Antibody Fv design against a Nocardioides DUF2505 domain-containing protein

Target sequence: MLWSDDLPSDMMSAMKFHKEIRFTGDLDTVFAMLTDKAFREKVAETAGADTWQVTVEERGDGVQAVVDTSQSTAGFPGPAVKVLGSHFDIHQEEDWTSRTEGTMLVTIPGKPGTVRGTVTLRQDGSEVVQTIDADIKVSIPLVGGKIEKLIGSAVGSVLKTQQSVGADWLAG

Starting Fv, with each chain numbered sequentially: VH: EVQLQQSGAELVRPGASVKLSCTASGFTITSYEMHWVKQRPEQGLEWIGRIDPKDGDIRYAPKFQDKATITADTSSNTAYLQLSSLTSEDTAVYYCTREYVGPQFYLDYWGQGTTLTVSS VL: DIQMTQTTSSLSASLGDRVTISCRASQDILDILNWYQQKPDGTVKLLIYYANHLESGVPSRFSGSGSGTDYSLTISNLEQEDIATYFCQQSLWYPYTFGGGTKLEIK

In silico complex, binder last:
Amino acid sequence: MLWSDDLPSDMMSAMKFHKEIRFTGDLDTVFAMLTDKAFREKVAETAGADTWQVTVEERGDGVQAVVDTSQSTAGFPGPAVKVLGSHFDIHQEEDWTSRTEGTMLVTIPGKPGTVRGTVTLRQDGSEVVQTIDADIKVSIPLVGGKIEKLIGSAVGSVLKTQQSVGADWLAG
Amino acid sequence: EVQLQQSGAELVRPGASVKLSCTASGFTITSYEMHWVKQRPEQGLEWIGRIDPKDGDIRYAPKFQDKATITADTSSNTAYLQLSSLTSEDTAVYYCTREYVGPQFYLDYWGQGTTLTVSS
Amino acid sequence: DIQMTQTTSSLSASLGDRVTISCRASQDILDILNWYQQKPDGTVKLLIYYANHLESGVPSRFSGSGSGTDYSLTISNLEQEDIATYFCQQSLWYPYTFGGGTKLEIK
Repeated sequence: MLWSDDLPSDMMSAMKFHKEIRFTGDLDTVFAMLTDKAFREKVAETAGADTWQVTVEERGDGVQAVVDTSQSTAGFPGPAVKVLGSHFDIHQEEDWTSRTEGTMLVTIPGKPGTVRGTVTLRQDGSEVVQTIDADIKVSIPLVGGKIEKLIGSAVGSVLKTQQSVGADWLAG
Repeated sequence: EVQLQQSGAELVRPGASVKLSCTASGFTITSYEMHWVKQRPEQGLEWIGRIDPKDGDIRYAPKFQDKATITADTSSNTAYLQLSSLTSEDTAVYYCTREYVGPQFYLDYWGQGTTLTVSS
Repeated sequence: DIQMTQTTSSLSASLGDRVTISCRASQDILDILNWYQQKPDGTVKLLIYYANHLESGVPSRFSGSGSGTDYSLTISNLEQEDIATYFCQQSLWYPYTFGGGTKLEIK
């Protein structure tokens, strides 16, 4: 098996990730934006994806958003290029069980590494706060933790892009 | 036994081109990224670039983008460095070295070096 | 580009001494810092990878330390065969970059 290591599973701990981003508006409007296919396509494009496929489907009382992208590792740090190759795909699922609570999973097909956690919305005065609480896990001996830090920075950058695109979207 | 056998010393005139070779034995270069490093006399080491022979991905240091061409021939287990429009600043020892394609980020074996002298 | 600085270009020491060679990166390199030995005949070998991991076959008198931007290579109990130039190198960002080298001589 590839990099599957001989280390005990409890020594391959995940990195905790927490980020809040903010949008001016009310909760229903921001939720509608975050589950809008065109909005998610604009975020993917602005964040530098080469291709994207977005689906948004009602699932019982909730909404599922699925974002599949591909992109080049041009400009990535060397460790990321080694793990990902010259191009890679990202699969992202968000399952919102209400307008305020959802789960997220990000995977890279065929590669080690996951981002798994929750996404929540709350109204804070004139702003809506989107909170992401997730575990980032890369099961590679010696360097997995370093790669997890790089993933954390990348996820943070995408969230800043989402905030910026959202500000423009909401301002009309 | 791992070996990186580099081609012999070269004496060339300014303006010419040269192609240096690095032949691997004891391993298959498709399991490694092949790197090139320049060392001018009494100076430090400069990374030129590397190739992943499996998918052909090549990365160059910006300084060498228009000077160097890195290639690989998997059938002969050989990496190549071509240098064009040679000047006296290209006089140096050139090393090939390898880096495992997996999640390892260090240059674990080095060839013996090839001395290139550019002289009129 | 990440600049790697070895401020000491030449160092003289006696047999049996403990020698420390310093290396500083212009930004955090996440301990993806390697040390190489270049013998006078031009032979280059990996000594230490990821700041403090000893390569197979390298004598235990070699060790590495540091994190973030500041790193060092220590040679305990210096031996004649340790006459060489020592280079640090980062593999976090392309282009890979090397320190200027520290030439070690035995007096």

All structures and binding effects here are computed, not measured.

Step 1. Where heavy-chain Pro103Thr is made, the binder's predicted affinity slips. Pro103, in CDR-H3, rests against target Ile140, whereas the threonine variant cannot be placed confidently on the target. Proline offers a nonpolar ring and restrains the backbone, and losing either could matter. The starting design remains the incumbent.

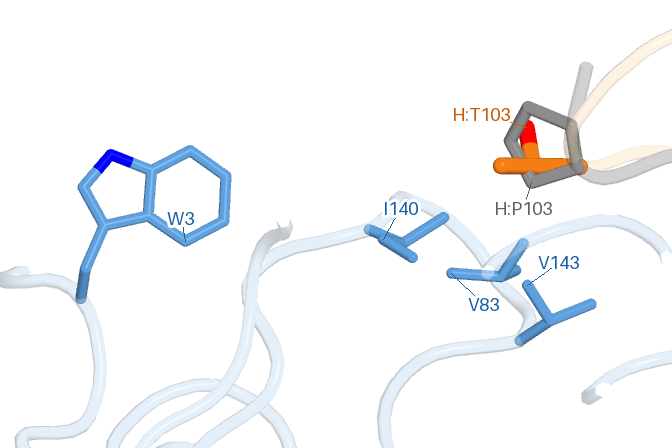
Heavy-chain Pro103Thr near target Val83, Ile140 and Val143, with the old side chain gray, the new one orange and target residues blue. These views use one predicted model apiece and draw its polar contacts as dashes; a bond that most other predictions lack is treated as absent in the text.

Step 2. For heavy-chain Pro103Thr/Leu107Phe, predicted binding is lower. Leu107, also in CDR-H3, has no consistent target contact to begin with, and the variant's pose is uncertain. Adding phenylalanine does not rescue the threonine swap, so both are dropped.

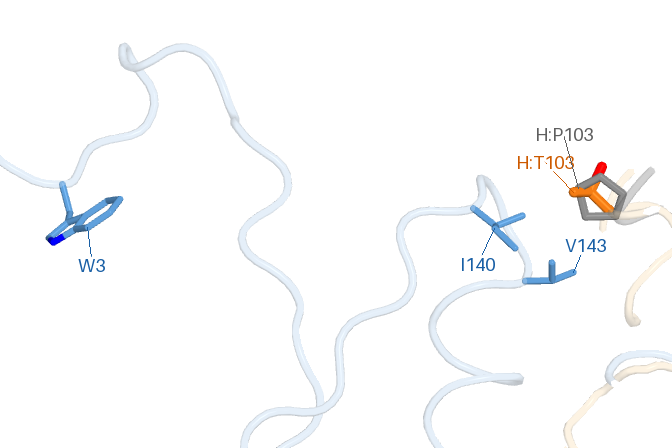
Heavy-chain Pro103Thr with target Trp3, Ile140 and Val143.

Step 3. According to the structural model, heavy-chain Val101Ile leaves binding essentially unaffected. Either side chain at this CDR-H3 position only grazes target Lys82, so the extra carbon seems to find little use. Heavy-chain Gly102 loses its backbone hydrogen bond to Lys82 at no evident cost. The incumbent stays.

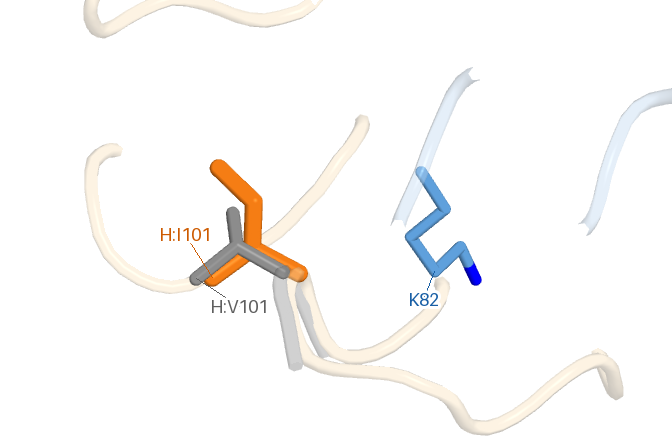
Heavy-chain Val101Ile beside target Lys82.

Step 4. What heavy-chain Arg59Thr/light-chain Ile32Gln does, in the prediction, is reduce binding. Arg59, in CDR-H2, hydrogen-bonds to target Thr73 and lies against Val81, while Ile32, in CDR-L1, leans on target Lys146. The swaps shorten one side chain and make the other polar. No reliable pose emerges, their effects cannot be separated, and neither is kept.

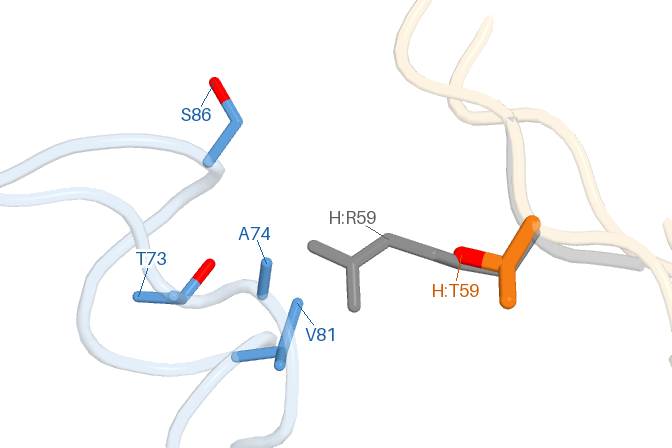
Heavy-chain Arg59Thr, overlaid on the earlier design's pose, with target Thr73, Val81 and Ser86.

Step 5. Heavy-chain Pro103Met/light-chain Trp93His likely makes a looser binder than the incumbent. Proline's contact with target Ile140 is again at stake, along with that of Trp93, in CDR-L3, with target Phe76 and Pro77. Methionine is more flexible than proline, and histidine smaller and more polar than tryptophan. Either could explain the unresolved pose, and both are discarded.

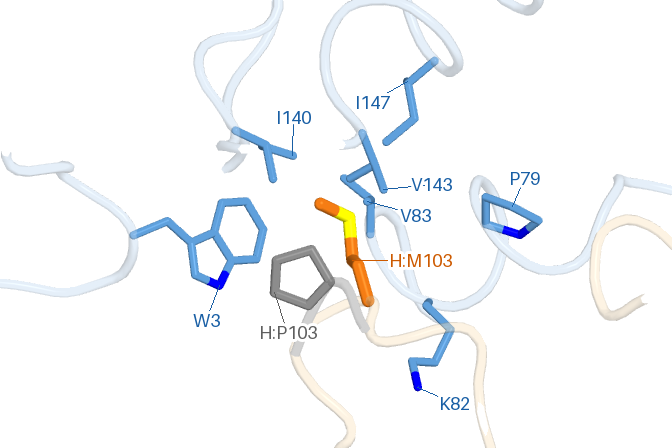
Heavy-chain Pro103Met, overlaid on the earlier design's pose, amid target Pro79, Lys82, Val83, Ile140, Val143 and Ile147.

Step 6. Where heavy-chain Phe105Tyr/light-chain Tyr50Trp is made, modelled affinity drops. Phe105, in CDR-H3, sits against target Pro79, Lys82 and Val143, and Tyr50, in CDR-L2, covers target Leu142 and Val143. Both swaps add bulk at a largely nonpolar surface, so crowding is plausible, though the pose is too uncertain to show it. The incumbent stands.

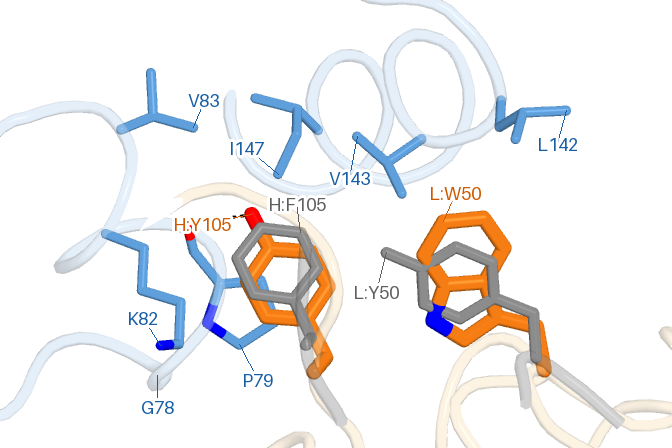
Heavy-chain Phe105Tyr/light-chain Tyr50Trp with target Pro79, Lys82, Leu142 and Val143.

Step 7. For heavy-chain Arg59Gln, computed binding is lower, and the variant has no dependable pose. Glutamine can still form hydrogen bonds, but it is shorter and uncharged. As with threonine earlier, the replacement may be unable to reach both target Thr73 and Val81. Arginine stays.

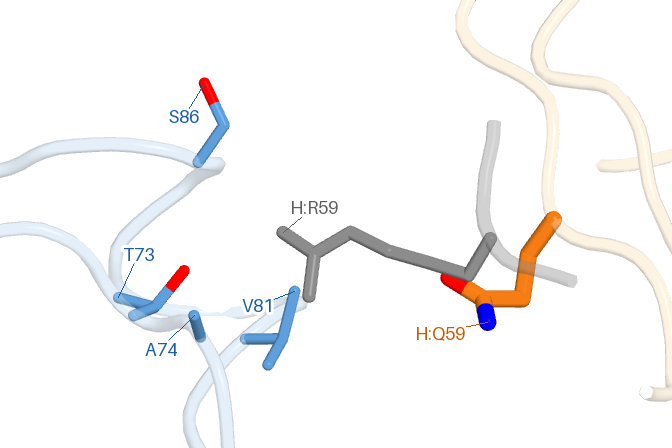
Heavy-chain Arg59Gln with target Thr73, Ala74, Val81 and Ser86.

Step 8. According to the structural model, light-chain Asp31Glu increases binding. This CDR-L1 residue only brushes target Lys146 both before and after, so the contacts do not explain the gain. Glutamate's extra methylene may let its negative charge approach the lysine more easily. This variant becomes the incumbent.

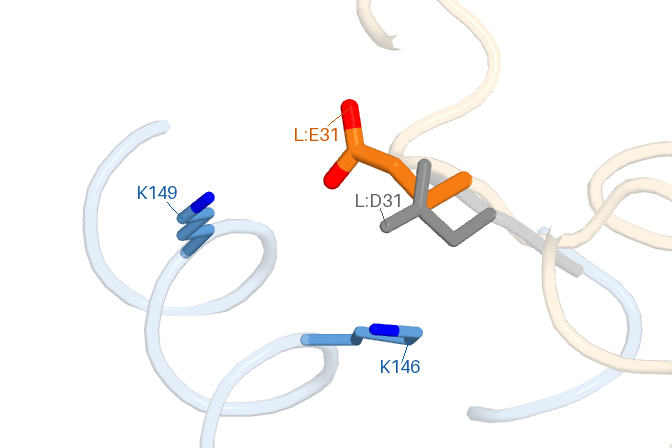
Light-chain Asp31Glu near target Lys146 and Lys149.

Step 9. What light-chain Leu92Trp is predicted to do is reduce binding sharply. Leu92, in CDR-L3, nestles against target Pro77, Pro79 and Leu150 and forms a backbone-to-backbone hydrogen bond with Gly78. The tryptophan variant finds no convincing pose. Such close backbone pairing probably leaves little room for an indole ring, and leucine is retained.

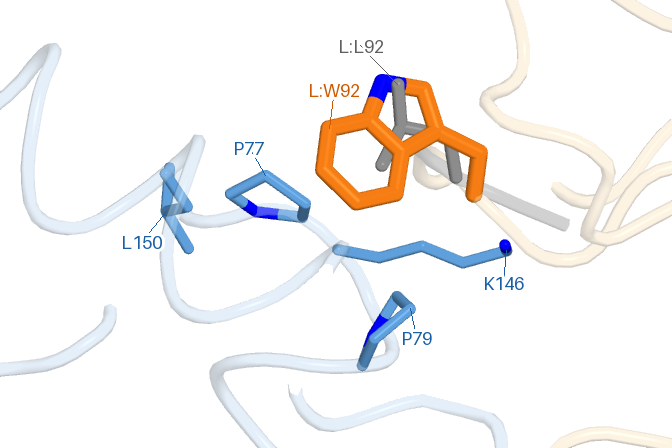
Light-chain Leu92Trp among target Pro77, Pro79, Lys146 and Leu150.

Step 10. Light-chain Trp93Arg likely makes a much looser binder than the incumbent. Tryptophan lays a broad aromatic face against target Phe76 and Pro77, and with arginine the complex cannot be modelled confidently. A flexible, charged side chain seems poorly suited to these nonpolar rings, a reading consistent with the earlier histidine variant. The swap is dropped.

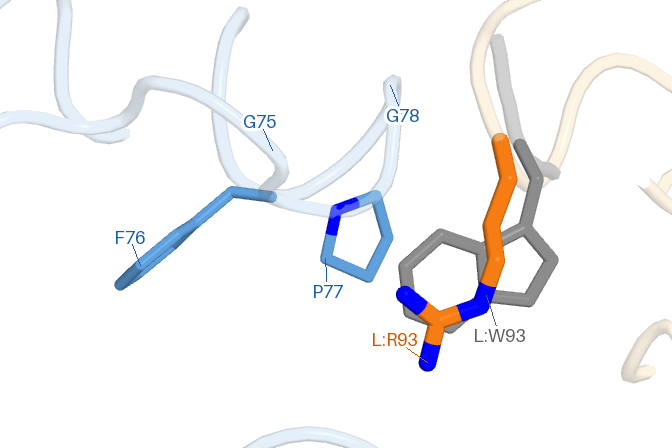
Light-chain Trp93Arg beside target Gly75, Phe76, Pro77 and Gly78.

Step 11. Where heavy-chain Phe105Met/light-chain Ile32Phe is made, predicted affinity climbs steeply. Met105 keeps the contacts with target Pro79 and Lys82, adds Gly78 and gives up Val143. Phe32 keeps target Lys146 and reaches Pro79 and Val143. Elsewhere, heavy-chain Glu33 gains a salt bridge to Lys82, Pro103 now meets Lys82 and Val83, and Gln104 loses its backbone hydrogen bond to Lys82. A slimmer methionine may make room for the new ring, but neither swap is tested alone. The pair enters the incumbent.

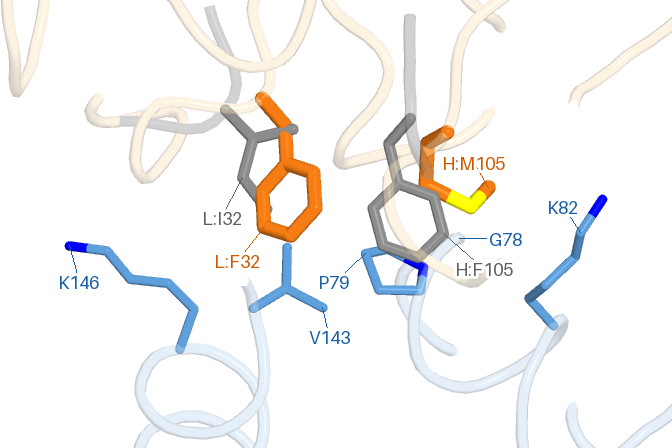
Heavy-chain Phe105Met/light-chain Ile32Phe with target Gly78, Pro79, Lys82, Val143 and Lys146.

Step 12. For heavy-chain Glu99Asp, modelled binding is lower. This CDR-H3 residue's salt bridge to target Lys82 survives, and heavy-chain Gly102 and Gln104 gain backbone hydrogen bonds to that lysine. However, Pro103 loses contact with target Lys82 and Ile147, and Gln104 loses a hydrogen bond to the backbone of target Pro141. The shorter acid may hold its bridge at the expense of the loop's fit. Glutamate stays.

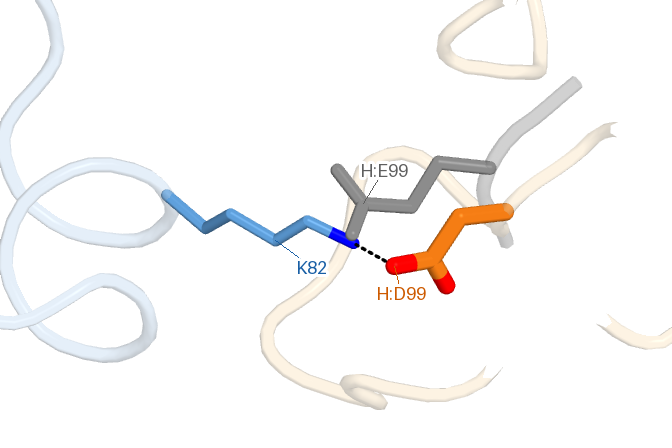
Heavy-chain Glu99Asp beside target Lys82.

Step 13. According to the structural model, heavy-chain Tyr100Leu decreases binding. This CDR-H3 position keeps its backbone hydrogen bond to target Lys82, and heavy-chain Gly102 and Gln104 again gain theirs. Yet Pro103 slips off Lys82, and Gln104 loses both its bond to target Pro141 and its contact with Val143. The cost appears indirect, through the way the loop sits. The incumbent holds.

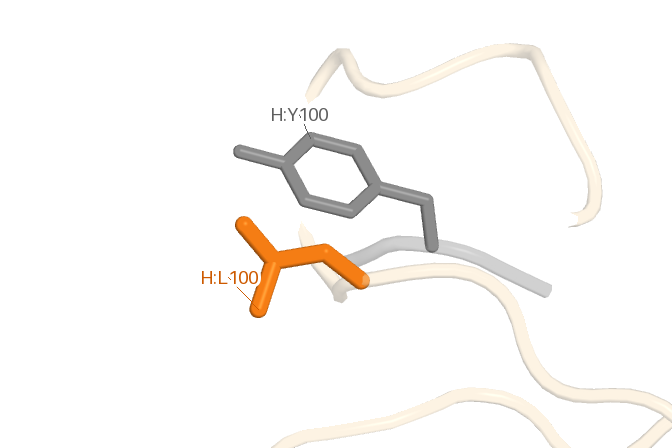
Heavy-chain Tyr100Leu, with no target residue close enough to draw.

Step 14. What light-chain Tyr94Glu does, as modelled, is reduce binding. Tyr94, in CDR-L3, lies over target Gly78 and Val81, while glutamate makes no lasting contact. Light-chain Trp93 picks up target Gly75, but the heavy chain loses Glu33's contact with Lys82, Asp57's with Ser86 and Arg59's hydrogen bond to Thr73. The ring may help seat both chains, and it is kept.

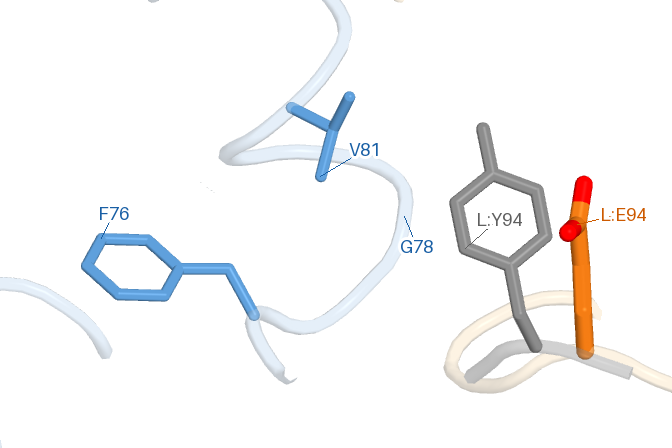
Light-chain Tyr94Glu with target Phe76, Gly78 and Val81.

Step 15. Light-chain Tyr50Ile likely makes a tighter binder than the incumbent. Isoleucine keeps the contact with target Val143 but lets go of Leu142, and heavy-chain Gly102 regains its backbone hydrogen bond to target Lys82. A compact aliphatic group may fit here more easily than a ring, in keeping with the earlier tryptophan-containing pair. This variant takes over as incumbent.

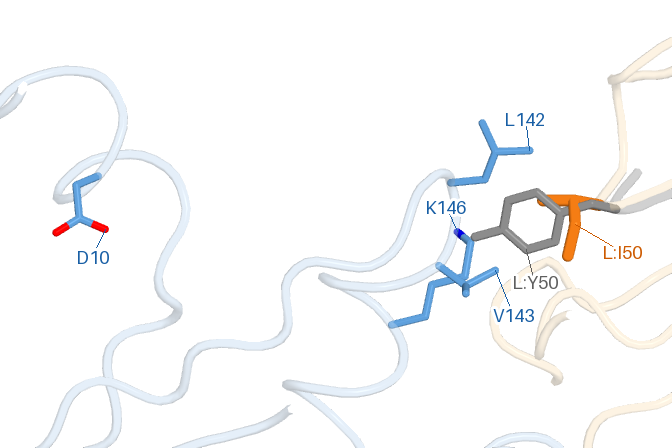
Light-chain Tyr50Ile near target Leu142, Val143 and Lys146.

Step 16. Where heavy-chain Tyr100Pro is made, predicted affinity is preserved. The backbone hydrogen bond to target Lys82 persists, presumably through the carbonyl, since proline has no amide hydrogen. An aromatic side chain thus seems dispensable, and proline may maintain a loop shape that leucine does not, although the two are tested in different incumbents. With no clear gain, tyrosine stays.

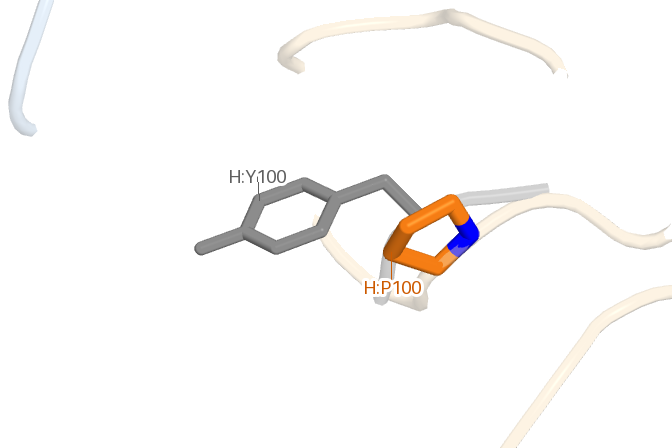
Heavy-chain Tyr100Pro, with no target residue near enough to show.

The best design overall comes from step 15 and carries heavy-chain Phe105Met and light-chain Asp31Glu/Ile32Phe/Tyr50Ile. It has a confidently modelled interface and is predicted to bind far better than the start.

Final sequence: VH: EVQLQQSGAELVRPGASVKLSCTASGFTITSYEMHWVKQRPEQGLEWIGRIDPKDGDIRYAPKFQDKATITADTSSNTAYLQLSSLTSEDTAVYYCTREYVGPQMYLDYWGQGTTLTVSS VL: DIQMTQTTSSLSASLGDRVTISCRASQDILEFLNWYQQKPDGTVKLLIYIANHLESGVPSRFSGSGSGTDYSLTISNLEQEDIATYFCQQSLWYPYTFGGGTKLEIK

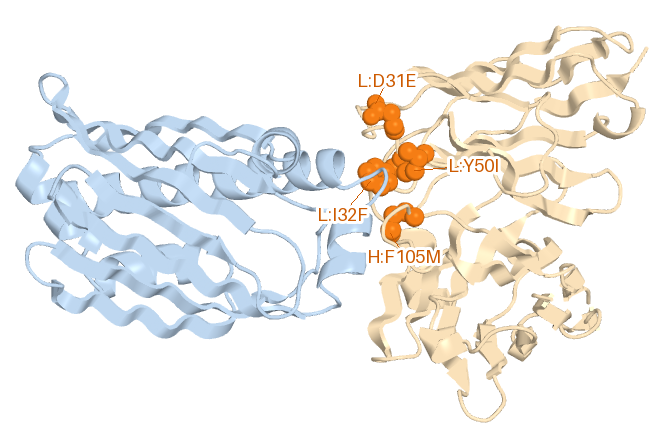
The final complex, with the target pale blue, the binder pale orange and side chains that differ from the start as orange spheres.

On this target, the predictions favor acids of sufficient reach at two helical lysines. Heavy-chain Glu99 forms a salt bridge with target Lys82, supported by backbone hydrogen bonds from positions 100 and 102. In the final model, light-chain Glu31 also bridges to target Lys146. Glutamate outperforms aspartate at both sites.

Between the lysines, the predictions favor well-fitted nonpolar side chains. Heavy-chain Pro103 meets target Pro79, Val83, Ile140, Val143 and Ile147, heavy-chain Met105 and light-chain Phe32 work as a pair around Pro79, and light-chain Ile50 sits on Val143. Along target Phe76 to Val81, the preference is for light-chain leucine at 92 and aromatics at 93 and 94, with the long heavy-chain Arg59 reaching Thr73.

The predictions argue against replacing heavy-chain Pro103, shortening Arg59 or Glu99, and putting leucine at heavy-chain 100. In the light chain, avoid extra bulk at 92 and charge at 93 or 94.